Designing an antibody Fv against a response regulator receiver domain protein

The target is a protein containing a response regulator receiver domain, a fold best known from two-component signalling. The site is mostly helical, with a short stretch of strand and several loops around it.

Target sequence: MAKEILLIDDDAITNFLNQNLIEQKIKGIPISIFYNGLEGLKYIKNNPDKHYIVFLDINMPVMNGWEFIEAVDSLTVETNVEIHVLTSSINPGDRERANGLPNVDSFIEKPLDELAMESFMVAKLKKPL

Starting antibody Fv: VH: EVKLQESGAELVKPGASVKLSCKASGYTFTEDIIDWVKQRPGQGLEWIGNINTNSRYTNYNEKFKNKATLTVDTSSSTAYMQLSSLTSDDSAVYYCAREVTTRVGGYLVTEKFWGQGTSVTVSS VL: DIVMTQSQKFMSTSVGDRVSITCKASQNIFELLSWYQQKPGKSPKPLIYWTTRRATGVPDRFTGSRSGTDFTLTISNVQSEDLADYFCEQEFRLPNTFGAGTKLELK

Folding the sequences together gives this model.
């Protein structure tokens, strides 16, 4: 099953920086950028035959990250969607909320940097894909 | 400008098959979705299924999975729907609709365009 | 399957009026709701997608809104060319499903 990385964040500068970092660390996996949850959700529904690795901002217009998580969990299409929340929040409530959601695989504080990517890559090597 | 041109009206006998076409023009192919929709007077609109023109992935409404077959020929920008084992219940107008996704100012914009419809009449 | 209910089968109006056409989803469909206009013998014409976004070329007198699973198409300053059938479609969960339609009639 082909893999694809989705960067879902309403901040174009953040998406650009994250794309560049990920491309330096992970080769051969396409990256798509979406500026709200609804754009990302529509893309997944239209292309359900992939394994998606989603870096997901919470505060977004149209469909926020919490709504996206709920919508993906409610899909009837069998897709493999791995969700990593990527947020600026230092609110312990947001981390606790994400940890309580079974379809959220991790919670990462912004910015996405080399240390965060190294930790992510180590975890991915130990988990079946 | 995106245009969809559907094939002409069909008069067919019960038990036969028919293959309807939907030709797109006016843009360069990207990841596009073609939906097929049935409309009978008094019964409203029914979604038959769709096909991704790039990946060829298809979704069928369970009601139509043994009735309709969706294909695409990208070299001619034409989508096809074959309807098999026709009965009087298959008499309807059939629409194709094309969902086109483009990037405008860094955002994805999705638009849907409909063909004129193809009338299929199944008569004994 | 998700049922899309348009409880108003017919609505009478006059040119210049403001009308609201409703559509209720049987479960959460988030923002994945479209509105269409259809005239006799013609194909459906997209008006609104993603609940509030107007399709290309659609006048700003057409607006869409949502409250939970209740969706509304509002036509302000109705024109004679707006007399048609209007129906919704959800695209959240397969199979896509349509409302039965609301016919907007003069007077």

All structures here are predicted, and each effect on binding is estimated from the modelled interface rather than measured. Numbering runs sequentially along each chain, with antibody residues marked heavy or light.

In the starting model, target K42 forms salt bridges with heavy E99 and light E91. Light E31, L32 and W50 gather around target L38, while light F92 lies against target L41, A71, S74 and L75. The heavy chain covers target F34, Y35 and E39, as well as the stretch from N46 to D49.

Round 1 combines heavy I33→G, heavy Y57→W and light F92→L, and the variant is predicted to bind far worse. Originally, heavy I33 rests on target N46, heavy Y57 on target P48 and D49, and light F92 in its largely nonpolar patch. The variant cannot be placed reliably, so its contacts are unknown. Lost packing is a plausible cause, but no single substitution can be blamed.

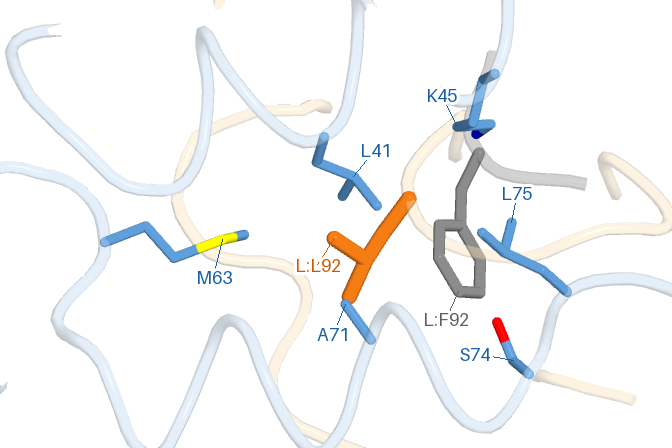
Light F92→L among target L41, K45, A71, S74 and L75, with the old side chain gray, the new one orange and target residues blue. Dashes in these pictures mark polar contacts in a single prediction; the discussion ignores those that don't recur across predictions.

Round 2 makes light F92→W alone, and predicted binding is again far worse. Besides filling its patch, the phenylalanine residue hydrogen-bonds through its backbone to target K45; tryptophan yields no dependable model. Since both are aromatic, size and shape probably matter here, which would also fit the earlier result with leucine.

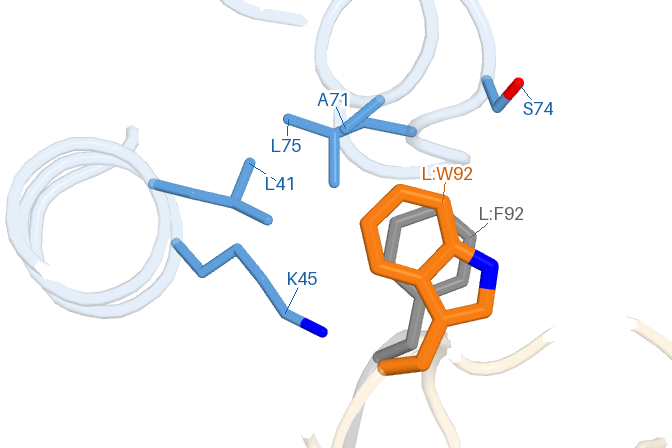
Light F92→W beside target L41, K45, A71, S74 and L75.

In round 3, heavy I33→K and heavy G106→N give a design predicted to bind much worse. The isoleucine lies against target N46, and the glycine only grazes target Y35. Lysine adds a charge and asparagine restricts the backbone more than glycine, but with the new complex uncertain, either explanation is conjecture.

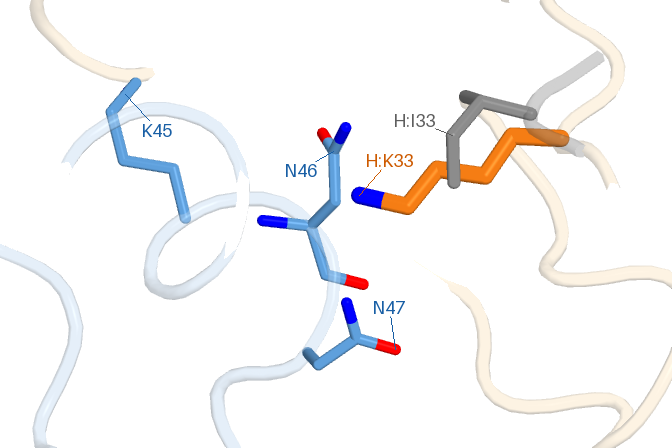
Heavy I33→K, overlaid on the earlier pose, near target K45, N46 and N47.

Round 4 introduces light E31→I, W50→H and R53→Y, which together are predicted to bind far worse. Light E31 and W50 both meet target L38, the tryptophan also reaches target E39, and light R53 skims target N36 and V62. No trustworthy arrangement emerges afterward. The smaller histidine ring may cover the leucine less well, though its effect is not isolated.

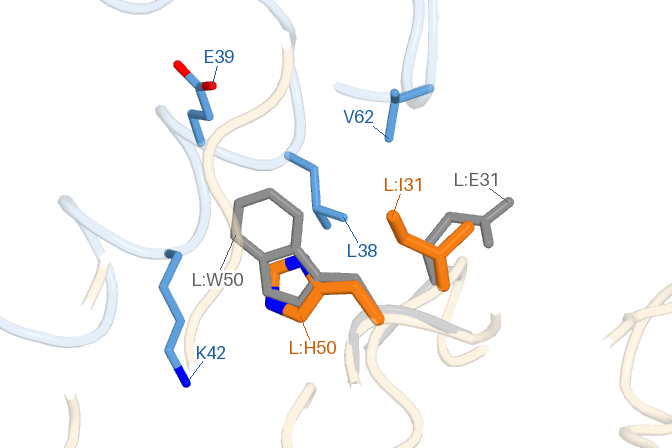
Light E31→I and W50→H, overlaid on the earlier pose, with target L38, E39, K42 and V62.

Heavy E31→F, the sole substitution in round 5, makes predicted binding much worse. The glutamate only brushes target Y43 and N47, and the variant has no reliable placement. Such faint contacts do not explain so large a loss.

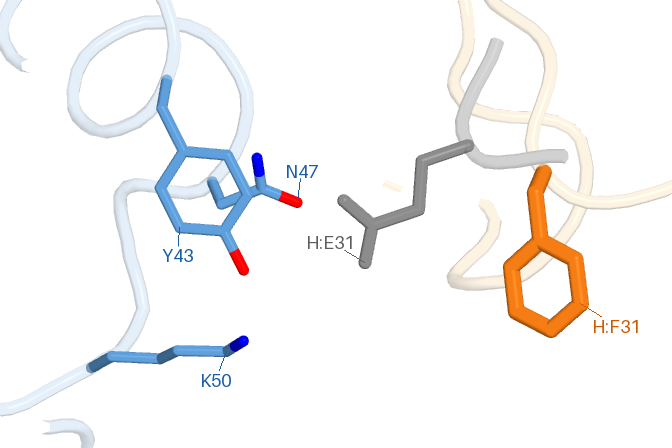
Heavy E31→F near target Y43, N47 and K50.

Round 6 pairs heavy E99→S with light E91→Q, and the result is predicted to bind far worse. Both glutamates form salt bridges with target K42, and both replacements are neutral. The new contacts cannot be established, but leaving the lysine without an opposing charge is a likely cost.

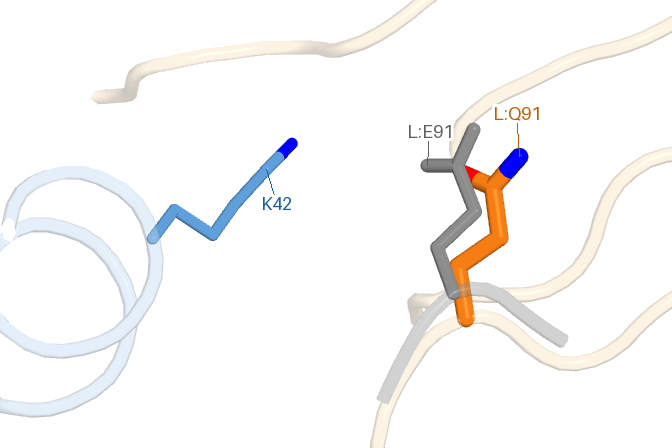
Light E91→Q beside target K42.

With heavy Y57→K and light R53→A, round 7 is predicted to bind much worse. The tyrosine lies across target P48 and D49, whereas the arginine is peripheral. The variant's position is uncertain, though lysine is plausibly a poor substitute for a flat ring against proline. The starting design remains the best design so far.

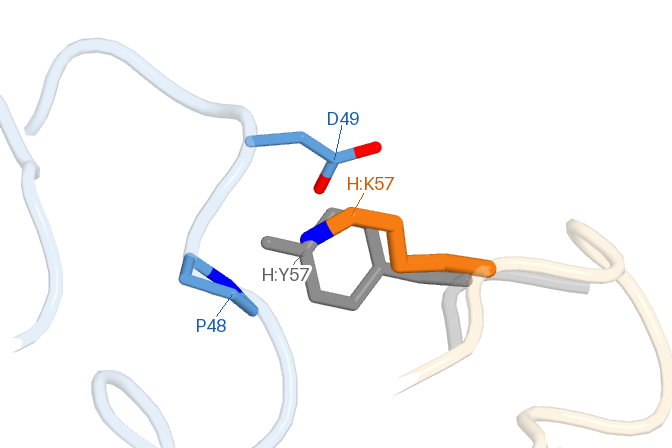
Heavy Y57→K, overlaid on the earlier pose, with target P48 and D49.

Round 8 makes heavy T101→L and G106→S, and this design is predicted to bind better. The threonine has no consistent contact, but leucine reaches target K42, perhaps using the nonpolar part of the lysine side chain. Serine settles against target Y35, which glycine only grazes. Elsewhere, heavy R103 gains a salt bridge with target E39, and light F92 loses contact with target L41. Closer packing by CDR-H3 may explain the gain, although the credit cannot be divided. Both substitutions are carried forward.

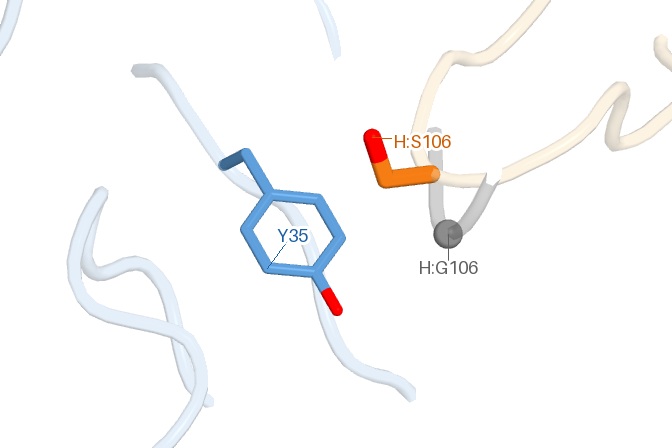
Heavy G106→S beside target Y35.

Round 9 tries light L32→Y and R93→I, a pair predicted to bind far worse than the best design so far. Beforehand, the leucine sits against target L38 and the arginine against target S74; afterward, the complex cannot be modelled with confidence. Tyrosine might crowd the interface, or isoleucine might suit its partly polar surroundings poorly. Neither is kept.

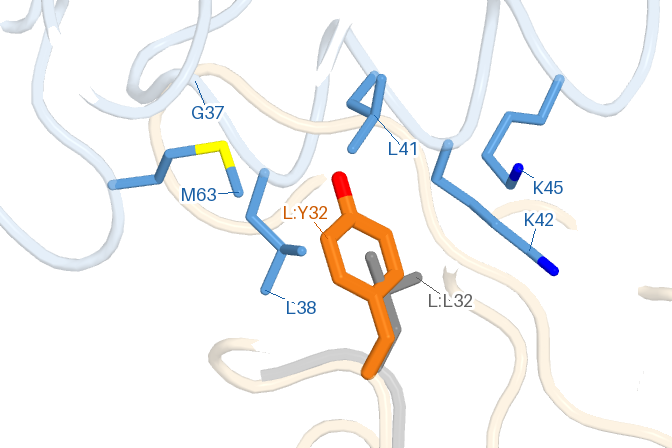
Light L32→Y, overlaid on the earlier pose, among target L38, L41, K42, K45 and M63.

In round 10, heavy Y107→H is predicted to bind better. Tyrosine at this stage makes only glancing contact with target E39, whereas histidine rests against it and forms a hydrogen bond. The smaller ring probably places a donor where the carboxylate can use it. Heavy L101 also gains contact with target N46, and heavy R103 trades its salt bridge with target E39 for packing against target F34. Light E91 loses its salt bridge with target K42. The histidine is retained.

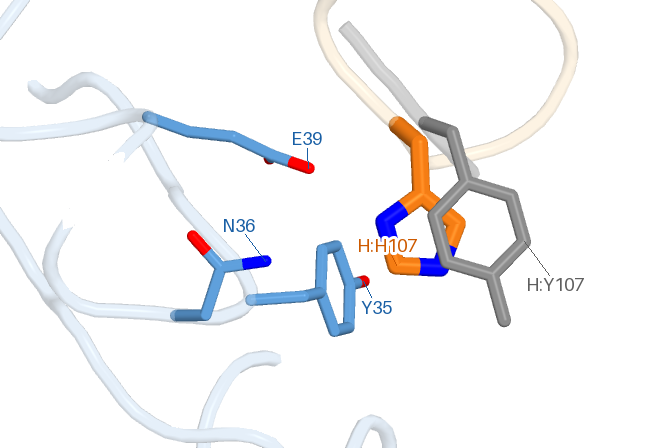
Heavy Y107→H with target Y35, N36 and E39.

Round 11 brings light E91→D, R93→N and L94→Y, and predicted binding improves. Aspartate restores the salt bridge with target K42 and preserves the backbone hydrogen bond to target K45. Asparagine keeps the arginine's bond to the target S74 backbone and its contact with T76, while adding hydrogen bonds to target T76 and packing against L75. At light 94, leucine's contact with target V77 gives way to faint ones with K45, T76 and V77.

Some packing also disappears: heavy L101 with target N46, heavy R103 with target F34, and heavy H107 with target E39. The shorter polar side chains may fit this edge of the site better, but no substitution is tested alone. All three join the best design so far.

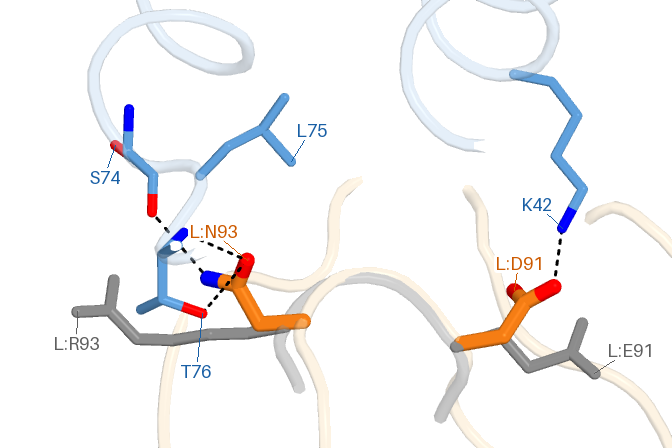
Light R93→N and E91→D with target K42, S74, L75 and T76.

Heavy R103→F, in round 12, leaves predicted binding about the same. Arginine's hydrogen bond to the backbone of target I33 is replaced by a ring against target F34. Heavy L101 regains target N46, while heavy N52 loses its bond to target N47 and heavy Y57 its contact with target D49. Gains and losses appear to cancel, and the arginine stays.

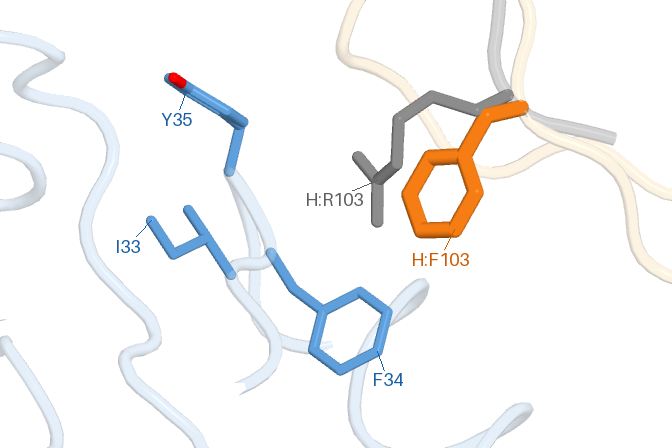
Heavy R103→F beside target I33, F34 and Y35.

Round 13 tests light N93→H, which is predicted to bind about as well as the best design so far. Histidine still bonds to the target S74 backbone and touches T76, but lacks the hydrogen bonds to T76 and the contact with L75. Heavy L101 and R103 regain target N46 and F34, respectively. The asparagine's extra contacts therefore seem dispensable or easily offset, though it is kept.

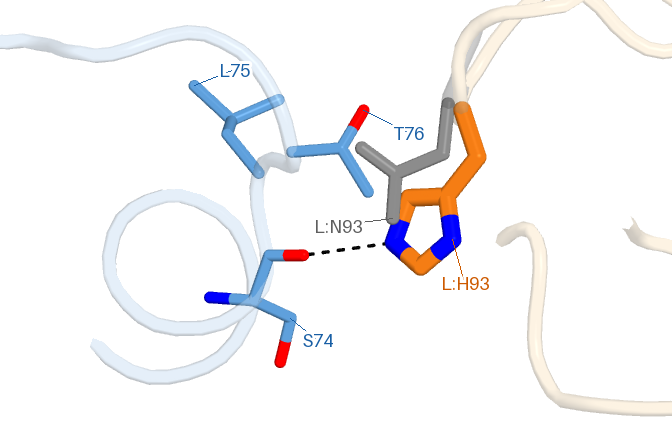
Light N93→H beside target S74, L75 and T76.

Round 14 combines heavy I33→W, heavy N52→K and light I29→V, with little change in predicted binding. Where isoleucine simply rests on target N46, tryptophan hydrogen-bonds to it and reaches target P48. Lysine reproduces asparagine's bonds to target N47 and the N46 backbone, and light 29 makes no lasting contact either way. Heavy L101, R103 and H107 recover their packing with target N46, F34 and E39. Added contacts need not improve a prediction, and these substitutions are set aside.

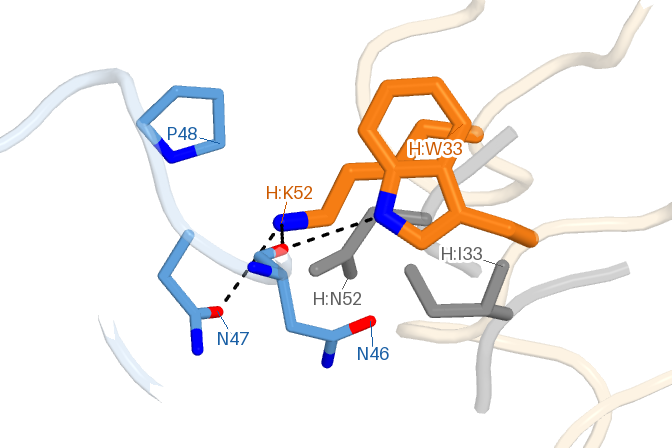
Heavy N52→K and I33→W with target N46, N47 and P48.

The best design overall comes from round 11 and carries heavy T101→L, G106→S and Y107→H with light E91→D, R93→N and L94→Y. It is predicted to bind far better than the start, and its interface is modelled with confidence.

Final design: VH: EVKLQESGAELVKPGASVKLSCKASGYTFTEDIIDWVKQRPGQGLEWIGNINTNSRYTNYNEKFKNKATLTVDTSSSTAYMQLSSLTSDDSAVYYCAREVLTRVGSHLVTEKFWGQGTSVTVSS VL: DIVMTQSQKFMSTSVGDRVSITCKASQNIFELLSWYQQKPGKSPKPLIYWTTRRATGVPDRFTGSRSGTDFTLTISNVQSEDLADYFCEQDFNYPNTFGAGTKLELK

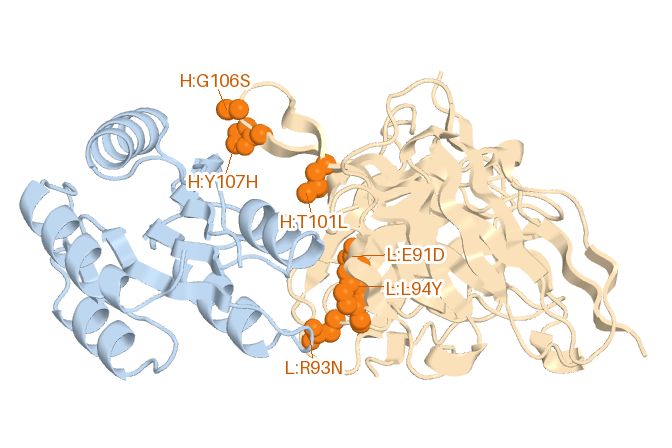
The whole final complex, with the target pale blue, the binder pale orange and side chains that differ from the start as orange spheres.

Against this target, the predictions favor surrounding target K42 with acidic residues at heavy 99 and light 91 and a leucine at heavy 101. They favor keeping light L32 and W50 over target L38, light F92 in the patch around target A71 and L75, and heavy Y57 against target P48. Compact polar residues suit the edges: serine at heavy 106 by target Y35, histidine at heavy 107 for target E39, and asparagine or histidine at light 93 for the target S74 backbone. Heavy 103 accepts arginine or phenylalanine.

The predictions disfavor tryptophan at light 92, phenylalanine at heavy 31, and neutralizing both acidic partners of target K42. Replacing the residues around target L38 or the ring at heavy 57 also looks risky, although that evidence comes only from combined substitutions.